# Redesigning an antibody Fv against an AsnC family regulator

The target is an AsnC family transcriptional regulator from Rhodobacterales: MSTCVFVQIRCKPGTTYKVAEEIALREIHSELYSTSGNFDLLMKLYIPSGEDVGKYINDELLQIEGIERSLTTMTYKVF

The starting Fv, numbered sequentially along its heavy (H:) and light (L:) chains: VH: QVQLQQSGAEVKKPGESLKISCEASGYTSTSLWIGWVRQMPGKGLEWMGIIDINRLRIRYSPPFQGQVTITADRSITTAYLEWSSLKASDTAMYYCARAGGYESEDDEDPWGQGTLVTVSS VL: DIQMTQSPDSLAVSLGERATINCESSQTVSFEGTDIEFLAWYQQKPGQPPKLLISWASIRASGVPDRFSGSGSGTSFTLTISSLQAEDVAVYYCQQKFTSRRTFGQGTRLEIK

The two are predicted to dock like this:
Amino acid sequence: MSTCVFVQIRCKPGTTYKVAEEIALREIHSELYSTSGNFDLLMKLYIPSGEDVGKYINDELLQIEGIERSLTTMTYKVF
Amino acid sequence: QVQLQQSGAEVKKPGESLKISCEASGYTSTSLWIGWVRQMPGKGLEWMGIIDINRLRIRYSPPFQGQVTITADRSITTAYLEWSSLKASDTAMYYCARAGGYESEDDEDPWGQGTLVTVSS
Amino acid sequence: DIQMTQSPDSLAVSLGERATINCESSQTVSFEGTDIEFLAWYQQKPGQPPKLLISWASIRASGVPDRFSGSGSGTSFTLTISSLQAEDVAVYYCQQKFTSRRTFGQGTRLEIK
């Protein structure tokens, strides 16, 4: 069973297009949104069964150049 | 500056194998995607597939799945396009192009100069 | 795969006049809630590799003259050459970059009338 998570992404100034393009190429997202506030992007994705969520996000997302920081929100149950 | 250098033109016979190359230089990014594009004589541009050189992840366009092989050698930042058995219909110009993994500067999407492959009986 | 359809297939335009090329995608080429359109335009002259003109539907690549402009959103995009020059004779392609299968339009041949 895959795990649904949401990741808020803060990009370095001037890099949001480049970050979005890399996400599109990697095809790790289910959905991606532009947001206002302390973060620039909101990504919904599914973590493969048996993967460590923190390691997966670090290996697949945080290696993208242009990402300054991220905040991962775990989900457990759909209402 | 980021540059893509392709191997030279090839003249082959049907049934022969072939491996052409695209070497990237001037890169500082940890992400390097190389796409392959076919242009048959007098025809438009066709996206064949793409490889992430550093992660060795490959995605083919459906018409090319099983028809060619895309590989890479990370140690020399080179992508390859390979046929095990060429057909006359493989006669075309083949381009490589960088995708994603942009440097901190505003980058153009560089293209290689092209490799003309001629397959004739 | 996302199909990209250009119109017209060819056109002839007098020097100094406006040329307009359209590109339609079979589905949207942007993430929901963003203004980021994953649409590029290329120029290809005889015997040369394609040259990037426009990224993100409307942003000119470095060194591209101001007479080239791109517009559009969703599934409908336009490349405009405001005052055609002799060196603009080429085939023009749109390309979607929204997926890893970065499909091209069939191309539009532009000639001097």

All structures here are computer predictions, and every outcome is calculated from the modelled interface rather than measured.

## H:Gly101→Asn, L:Thr34→Asn and L:Trp56→Ile

What happens when the starting design takes H:Gly101→Asn, L:Thr34→Asn and L:Trp56→Ile? It ranks far worse. In CDR-L2, L:Trp56 lies against Tyr17 and Glu21 of a target helix (target residues carry no prefix), whereas isoleucine keeps only Tyr17. H:Asn101 grazes Lys18 instead of Glu22, and L:Asn34 still meets Ser34. Losing the broad ring may matter, but these substitutions share the result.

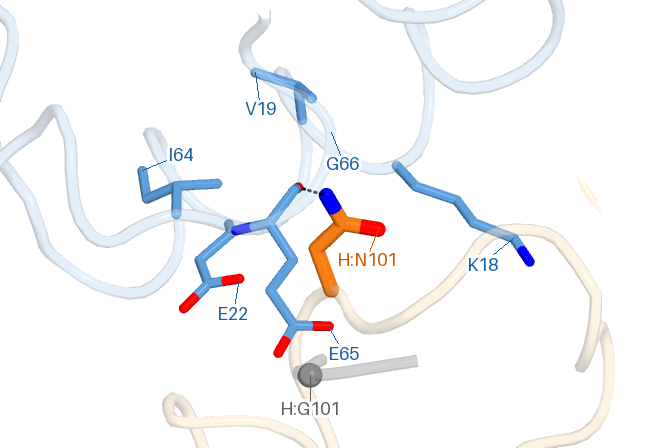
H:Gly101→Asn near Lys18, Glu22 and Glu65, with the old side chain gray, the new one orange and target residues blue. Here and below, any dashes link polar atoms that lie close in one sampled model; the text counts only contacts that most of the models share.

## L:Phe38→Tyr

How much difference can the added hydroxyl of L:Phe38→Tyr make? The design ranks far worse. This CDR-L1 phenylalanine rests on Ala20 and Glu21, and tyrosine loses Ala20. The small, nonpolar alanine patch probably fits a plain ring better than one with a polar tip.

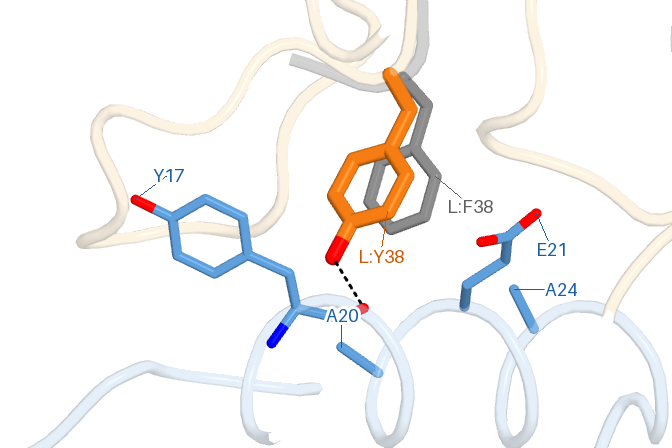
L:Phe38→Tyr beside Ala20, Glu21 and Ala24.

## H:Thr30→Arg

What does H:Thr30→Arg do in CDR-H1? The ranking stays about level, so threonine remains. Its hydrogen bonds to Glu65 give way to a salt bridge, with further hydrogen bonds to the backbone of Leu62 and Gln63. One polar arrangement seems simply to replace another.

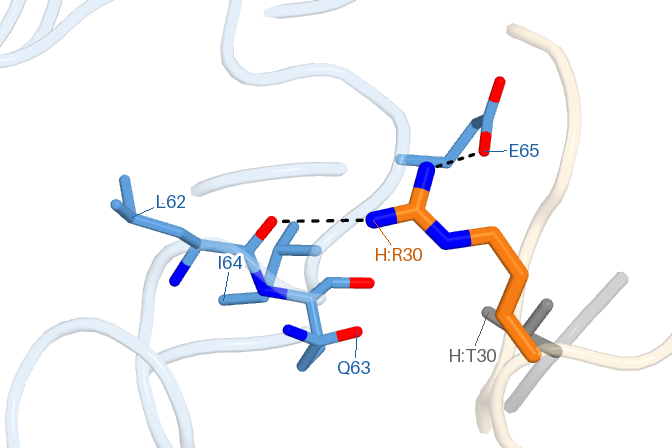
H:Thr30→Arg with Leu62, Gln63 and Glu65.

## L:Phe31→Ser, L:Thr34→His and L:Phe38→Ile

How does CDR-L1 respond to L:Phe31→Ser, L:Thr34→His and L:Phe38→Ile? This version ranks worse. L:Phe31 covers Ala24, His29 and Leu32, while serine finds no lasting contact. L:Ile38 misses Ala20, and L:His34 meets Tyr33 instead of Ser34. Reduced aromatic packing is a plausible cost.

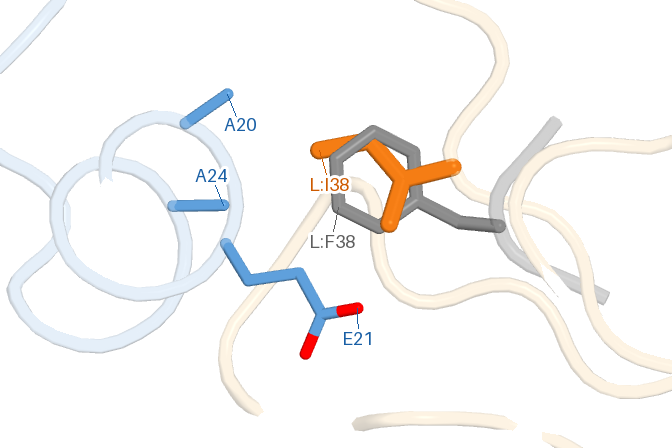
L:Phe38→Ile beside Ala20, Glu21 and Ala24.

## H:Glu103→Tyr, H:Asp106→Thr and L:Phe38→Gly

Where do H:Glu103→Tyr, H:Asp106→Thr and L:Phe38→Gly leave the design? It ranks worse. In CDR-H3, H:Tyr103 makes new contact with Thr15 and Lys18, while position 106 stays off the target. L:Gly38 gives up Ala20 and Glu21. Tyrosine, isoleucine and glycine here all lose Ala20, suggesting that phenylalanine's particular shape counts.

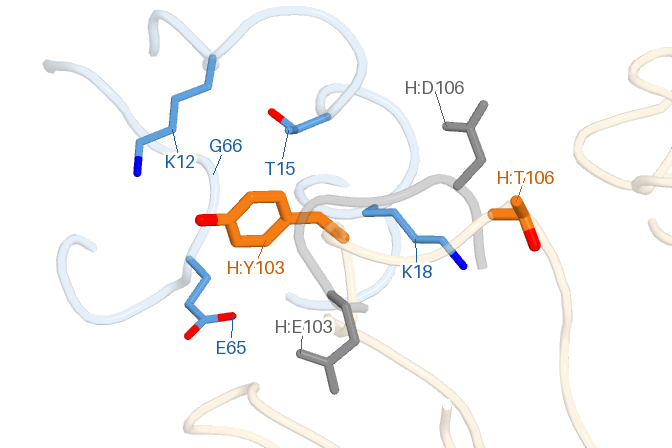
H:Glu103→Tyr and H:Asp106→Thr with Thr15, Lys18 and Glu65, the old binder overlaid on the new pose.

## L:Gly33→Phe, L:Ile36→Asn, L:Thr99→Lys and L:Arg102→Pro

What follows from L:Gly33→Phe, L:Ile36→Asn, L:Thr99→Lys and L:Arg102→Pro? The result ranks far worse, and the prediction cannot place the binder reliably. Originally L:Ile36 sits against Tyr17, L:Arg102 forms a salt bridge with Glu21, and the other residues only brush the target. Removing glycine and adding proline could reshape CDR-L1 and CDR-L3, but that is conjecture.

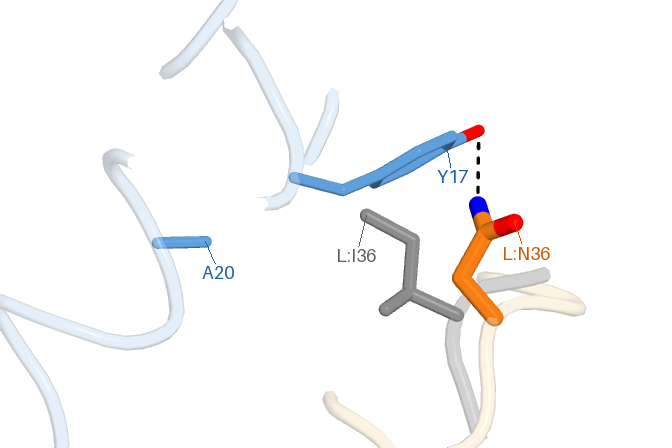
L:Ile36→Asn near Tyr17 and Ala20.

## H:Ile50→Leu, H:Gly100→Ala, L:Thr34→Tyr and L:Arg102→Trp

How do H:Ile50→Leu, H:Gly100→Ala, L:Thr34→Tyr and L:Arg102→Trp fare together? They rank worse, leaving the start as the running best. The heavy-chain positions remain light contacts around Leu25, and L:Tyr34 keeps Ser34. The clearest change is L:Trp102, which skims Leu25 and has no charge to pair with Glu21. That lost salt bridge may contribute.

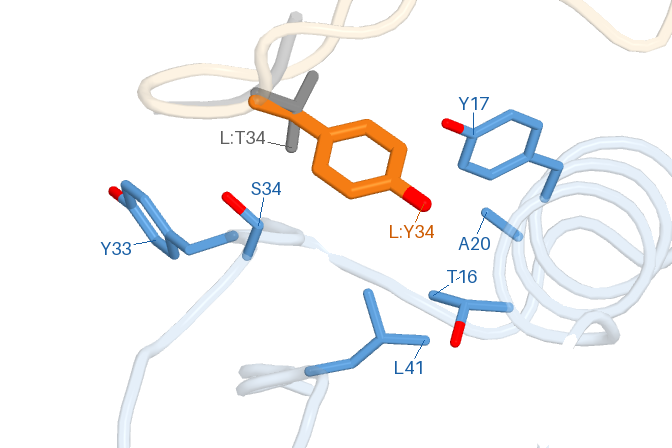
L:Thr34→Tyr near Tyr17, Tyr33 and Ser34.

## H:Arg55→Lys, H:Tyr102→Arg and L:Lys97→Arg

What comes of H:Arg55→Lys, H:Tyr102→Arg and L:Lys97→Arg? The design ranks better and becomes the running best. In CDR-H2, H:Lys55 keeps the Glu60 salt bridge without arginine's closeness to the positive Arg26. H:Arg102 trades packing on Lys18 for a hydrogen bond from its backbone to Glu22. In CDR-L3, L:Arg97 forms a salt bridge with Glu21, which lysine hardly reached. Better charge matching may outweigh the hydrogen bonds that CDR-H1 loses.

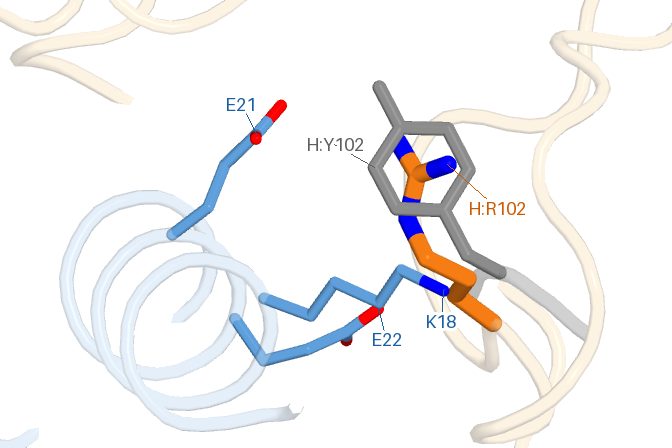
H:Tyr102→Arg with Lys18, Glu21 and Glu22.

## H:Lys55→Arg, H:Arg102→Tyr and L:Arg101→Lys

What if H:Lys55→Arg and H:Arg102→Tyr restore the original residues, alongside L:Arg101→Lys? This ranks worse than the running best. H:Arg55 again approaches Arg26, H:Tyr102 lies on Glu65 without the Glu22 bond, and L:Arg97 loses its bridge to Glu21. L:Lys101 gains a salt bridge with Glu27 and the CDR-H1 bonds return, apparently without compensating. The result supports the heavy-chain pair without separating their effects.

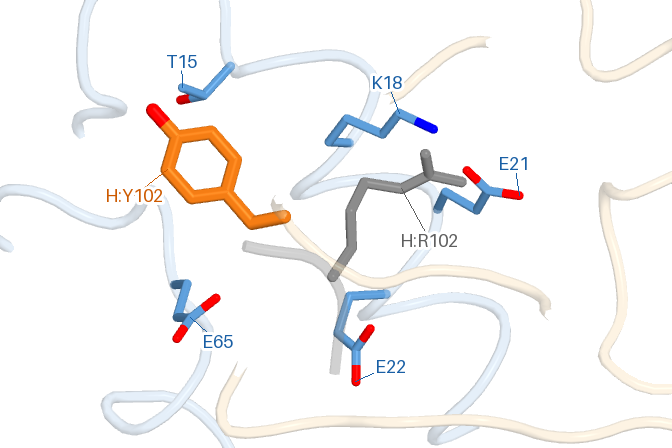
H:Arg102→Tyr with Lys18, Glu22 and Glu65.

## H:Gly101→Tyr, L:Ser100→Arg and L:Arg102→Gln

What is the effect of H:Gly101→Tyr, L:Ser100→Arg and L:Arg102→Gln? The combination ranks far worse. H:Tyr101 adds packing on Lys18 and Glu65, and L:Arg100 forms a salt bridge with Glu27, where serine made hydrogen bonds. But L:Gln102 loses the Glu21 bridge and most contact with Leu25, while H:Lys55 and H:Arg59 lose polar contacts too. The larger side chains may be disturbing an established fit.

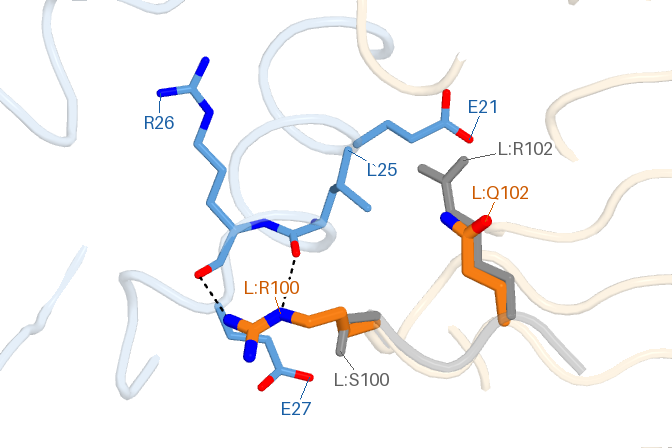
L:Ser100→Arg and L:Arg102→Gln with Glu21, Leu25 and Glu27.

## H:Arg59→Leu

How does H:Arg59→Leu perform alone? It ranks worse. The CDR-H2 arginine lies against Glu27 and hydrogen-bonds to the backbone of Leu25 and Arg26, while leucine only grazes Leu25. Backbone carbonyls at a helix end welcome hydrogen-bond donors, which probably explains the preference.

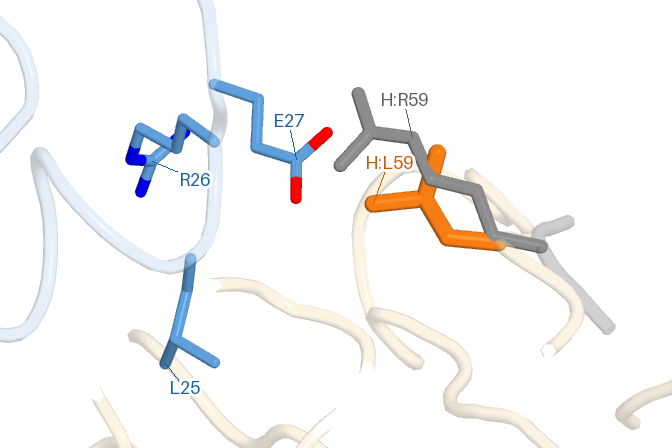
H:Arg59→Leu with Leu25, Arg26 and Glu27.

## H:Ser104→Val

What does H:Ser104→Val bring to CDR-H3? It ranks better and joins the running best. Valine keeps serine's backbone hydrogen bond to Lys18, adds a backbone bond to Glu65, and settles against Thr15 and Glu65. Its compact, branched side chain likely fills space between these target loops.

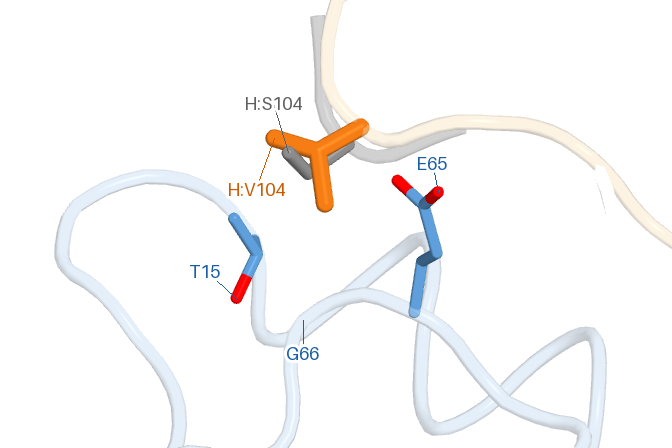
H:Ser104→Val with Thr15, Glu65 and Gly66.

## H:Glu105→Tyr

And next door, what does H:Glu105→Tyr do? The design ranks about the same, and the substitution is set aside. Glutamate has no lasting contact, whereas tyrosine rests on Thr15 and hydrogen-bonds to the Pro13 backbone. Why these contacts bring no gain is unclear.

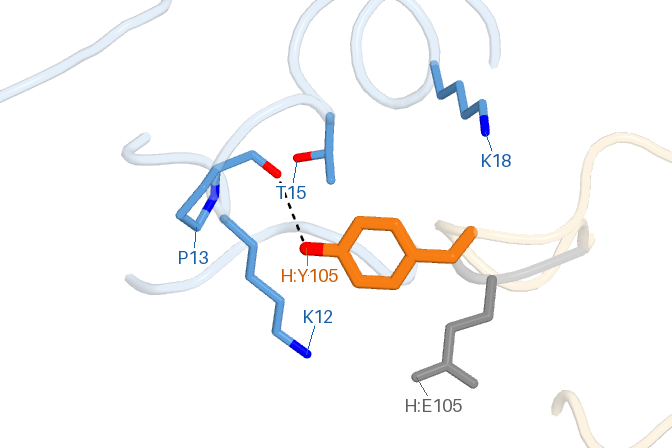
H:Glu105→Tyr with Lys12, Pro13 and Thr15.

## H:Glu105→Tyr, H:Asp106→Lys, L:Glu37→Gln and L:Thr99→Asp

What happens when H:Glu105→Tyr comes with H:Asp106→Lys, L:Glu37→Gln and L:Thr99→Asp? The set ranks better, and all four enter the running best. H:Tyr105 now reaches Lys12 as well, and H:Val104 extends to Lys18 and Gly66. Yet H:Lys106 only brushes Lys18, L:Gln37 stays off the target, and L:Asp99 sits near the like-charged Glu27. Shedding negative charge overall may suit this acidic surface, but the contacts single out no cause.

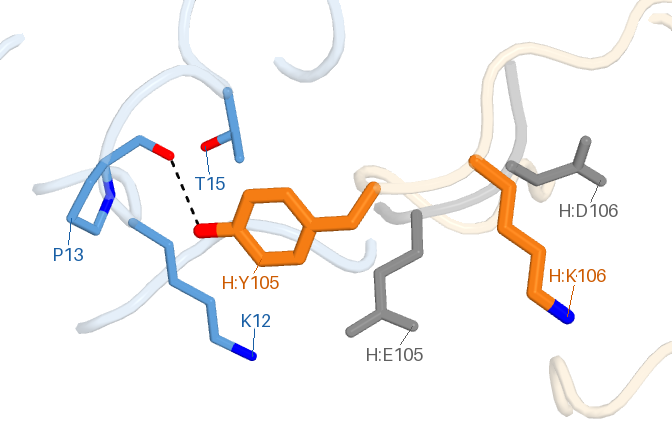
H:Glu105→Tyr and H:Asp106→Lys with Lys12, Pro13 and Thr15.

## H:Gly101→Ser, H:Glu103→Tyr, H:Tyr105→Trp and L:Glu32→Val

Where do H:Gly101→Ser, H:Glu103→Tyr, H:Tyr105→Trp and L:Glu32→Val lead? The design ranks far worse. H:Trp105 abandons Lys12, Pro13 and Thr15, and H:Arg102 comes away from Lys18. H:Ser101 keeps the backbone bond to Glu22, H:Tyr103 leans on Glu65, and L:Val32 retains Tyr33. Every replacement of H:Gly101 accompanies a large drop, hinting that the loop needs glycine, though none is tested alone.

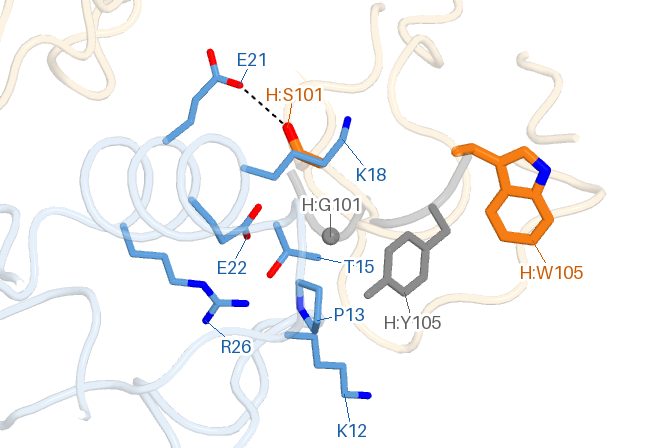
H:Tyr105→Trp and H:Gly101→Ser with Lys12, Pro13, Thr15, Lys18 and Glu22.

## H:Gly100→Arg

What does H:Gly100→Arg do by itself? It ranks far worse. Glycine just brushes Glu22 and Leu25. Arginine reaches Glu22, Gln63, Ile64 and Glu65, but comes close to the positive Arg26, and H:Gly101 loses its Glu22 bond. Since alanine here also appears in a lower-ranked design, limited room or backbone flexibility may matter as well as charge.

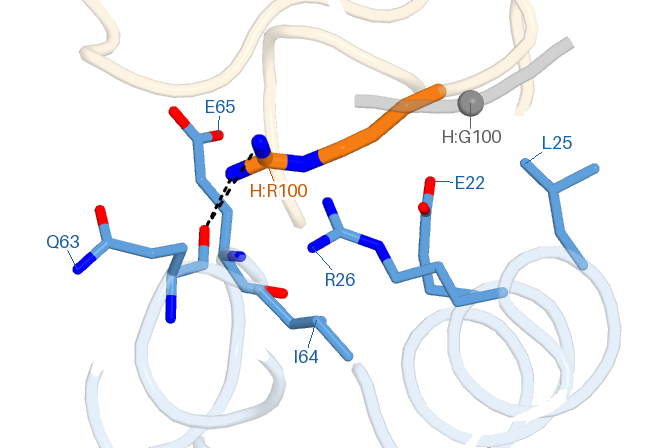
H:Gly100→Arg with Glu22, Arg26, Gln63 and Glu65.

## What this target wants from a binder

The best design overall carries H:Arg55→Lys, H:Tyr102→Arg, H:Ser104→Val, H:Glu105→Tyr, H:Asp106→Lys, L:Glu37→Gln, L:Lys97→Arg and L:Thr99→Asp. It ranks far better than the start, and its interface is predicted with confidence.

Its sequence: VH: QVQLQQSGAEVKKPGESLKISCEASGYTSTSLWIGWVRQMPGKGLEWMGIIDINKLRIRYSPPFQGQVTITADRSITTAYLEWSSLKASDTAMYYCARAGGREVYKDEDPWGQGTLVTVSS VL: DIQMTQSPDSLAVSLGERATINCESSQTVSFEGTDIQFLAWYQQKPGQPPKLLISWASIRASGVPDRFSGSGSGTSFTLTISSLQAEDVAVYYCQQRFDSRRTFGQGTRLEIK

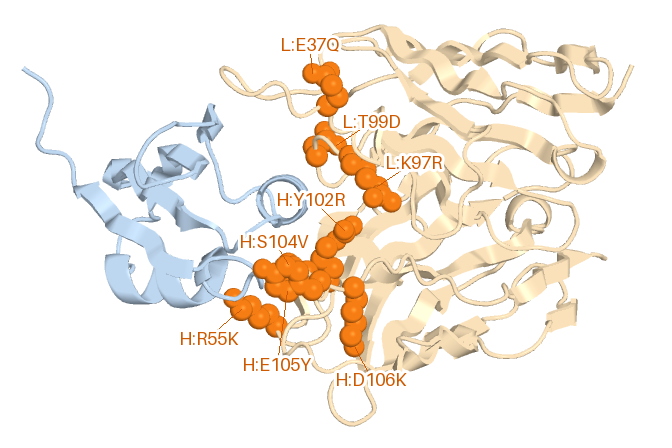
The final complex, with the target pale blue, the binder pale orange and side chains that differ from the start as orange spheres.

The predictions favor aromatic cover for the target helix running from Tyr17 to Arg26 and its surroundings: L:Phe38 on Ala20 and Glu21, L:Phe31 on Ala24, His29 and Leu32, L:Trp56 on Tyr17, Lys18 and Glu21, and H:Trp33 on Leu25 and Arg26. Of these, only L:Phe38 is tested alone.

They also favor well-placed positive groups. L:Arg97 and H:Arg102 pair with Glu21, H:Lys55 and H:Arg57 pair with Glu60, and H:Arg59 donates a hydrogen bond to the Arg26 backbone. L:Arg102, which ends up against Leu25, appears worth keeping, as does the small, polar L:Ser100 at Glu27. In CDR-H3, the preferred pattern is glycine at 100 and 101, a compact valine at 104 between Thr15 and Glu65, and, together with its companion substitutions, tyrosine at 105.

The predictions argue against replacing L:Phe38, even with tyrosine, adding bulk at the CDR-H3 glycines, removing the donor at H:Arg59, and bringing more positive charge close to Arg26. New contacts alone do not ensure a better rank, especially when existing ones are lost.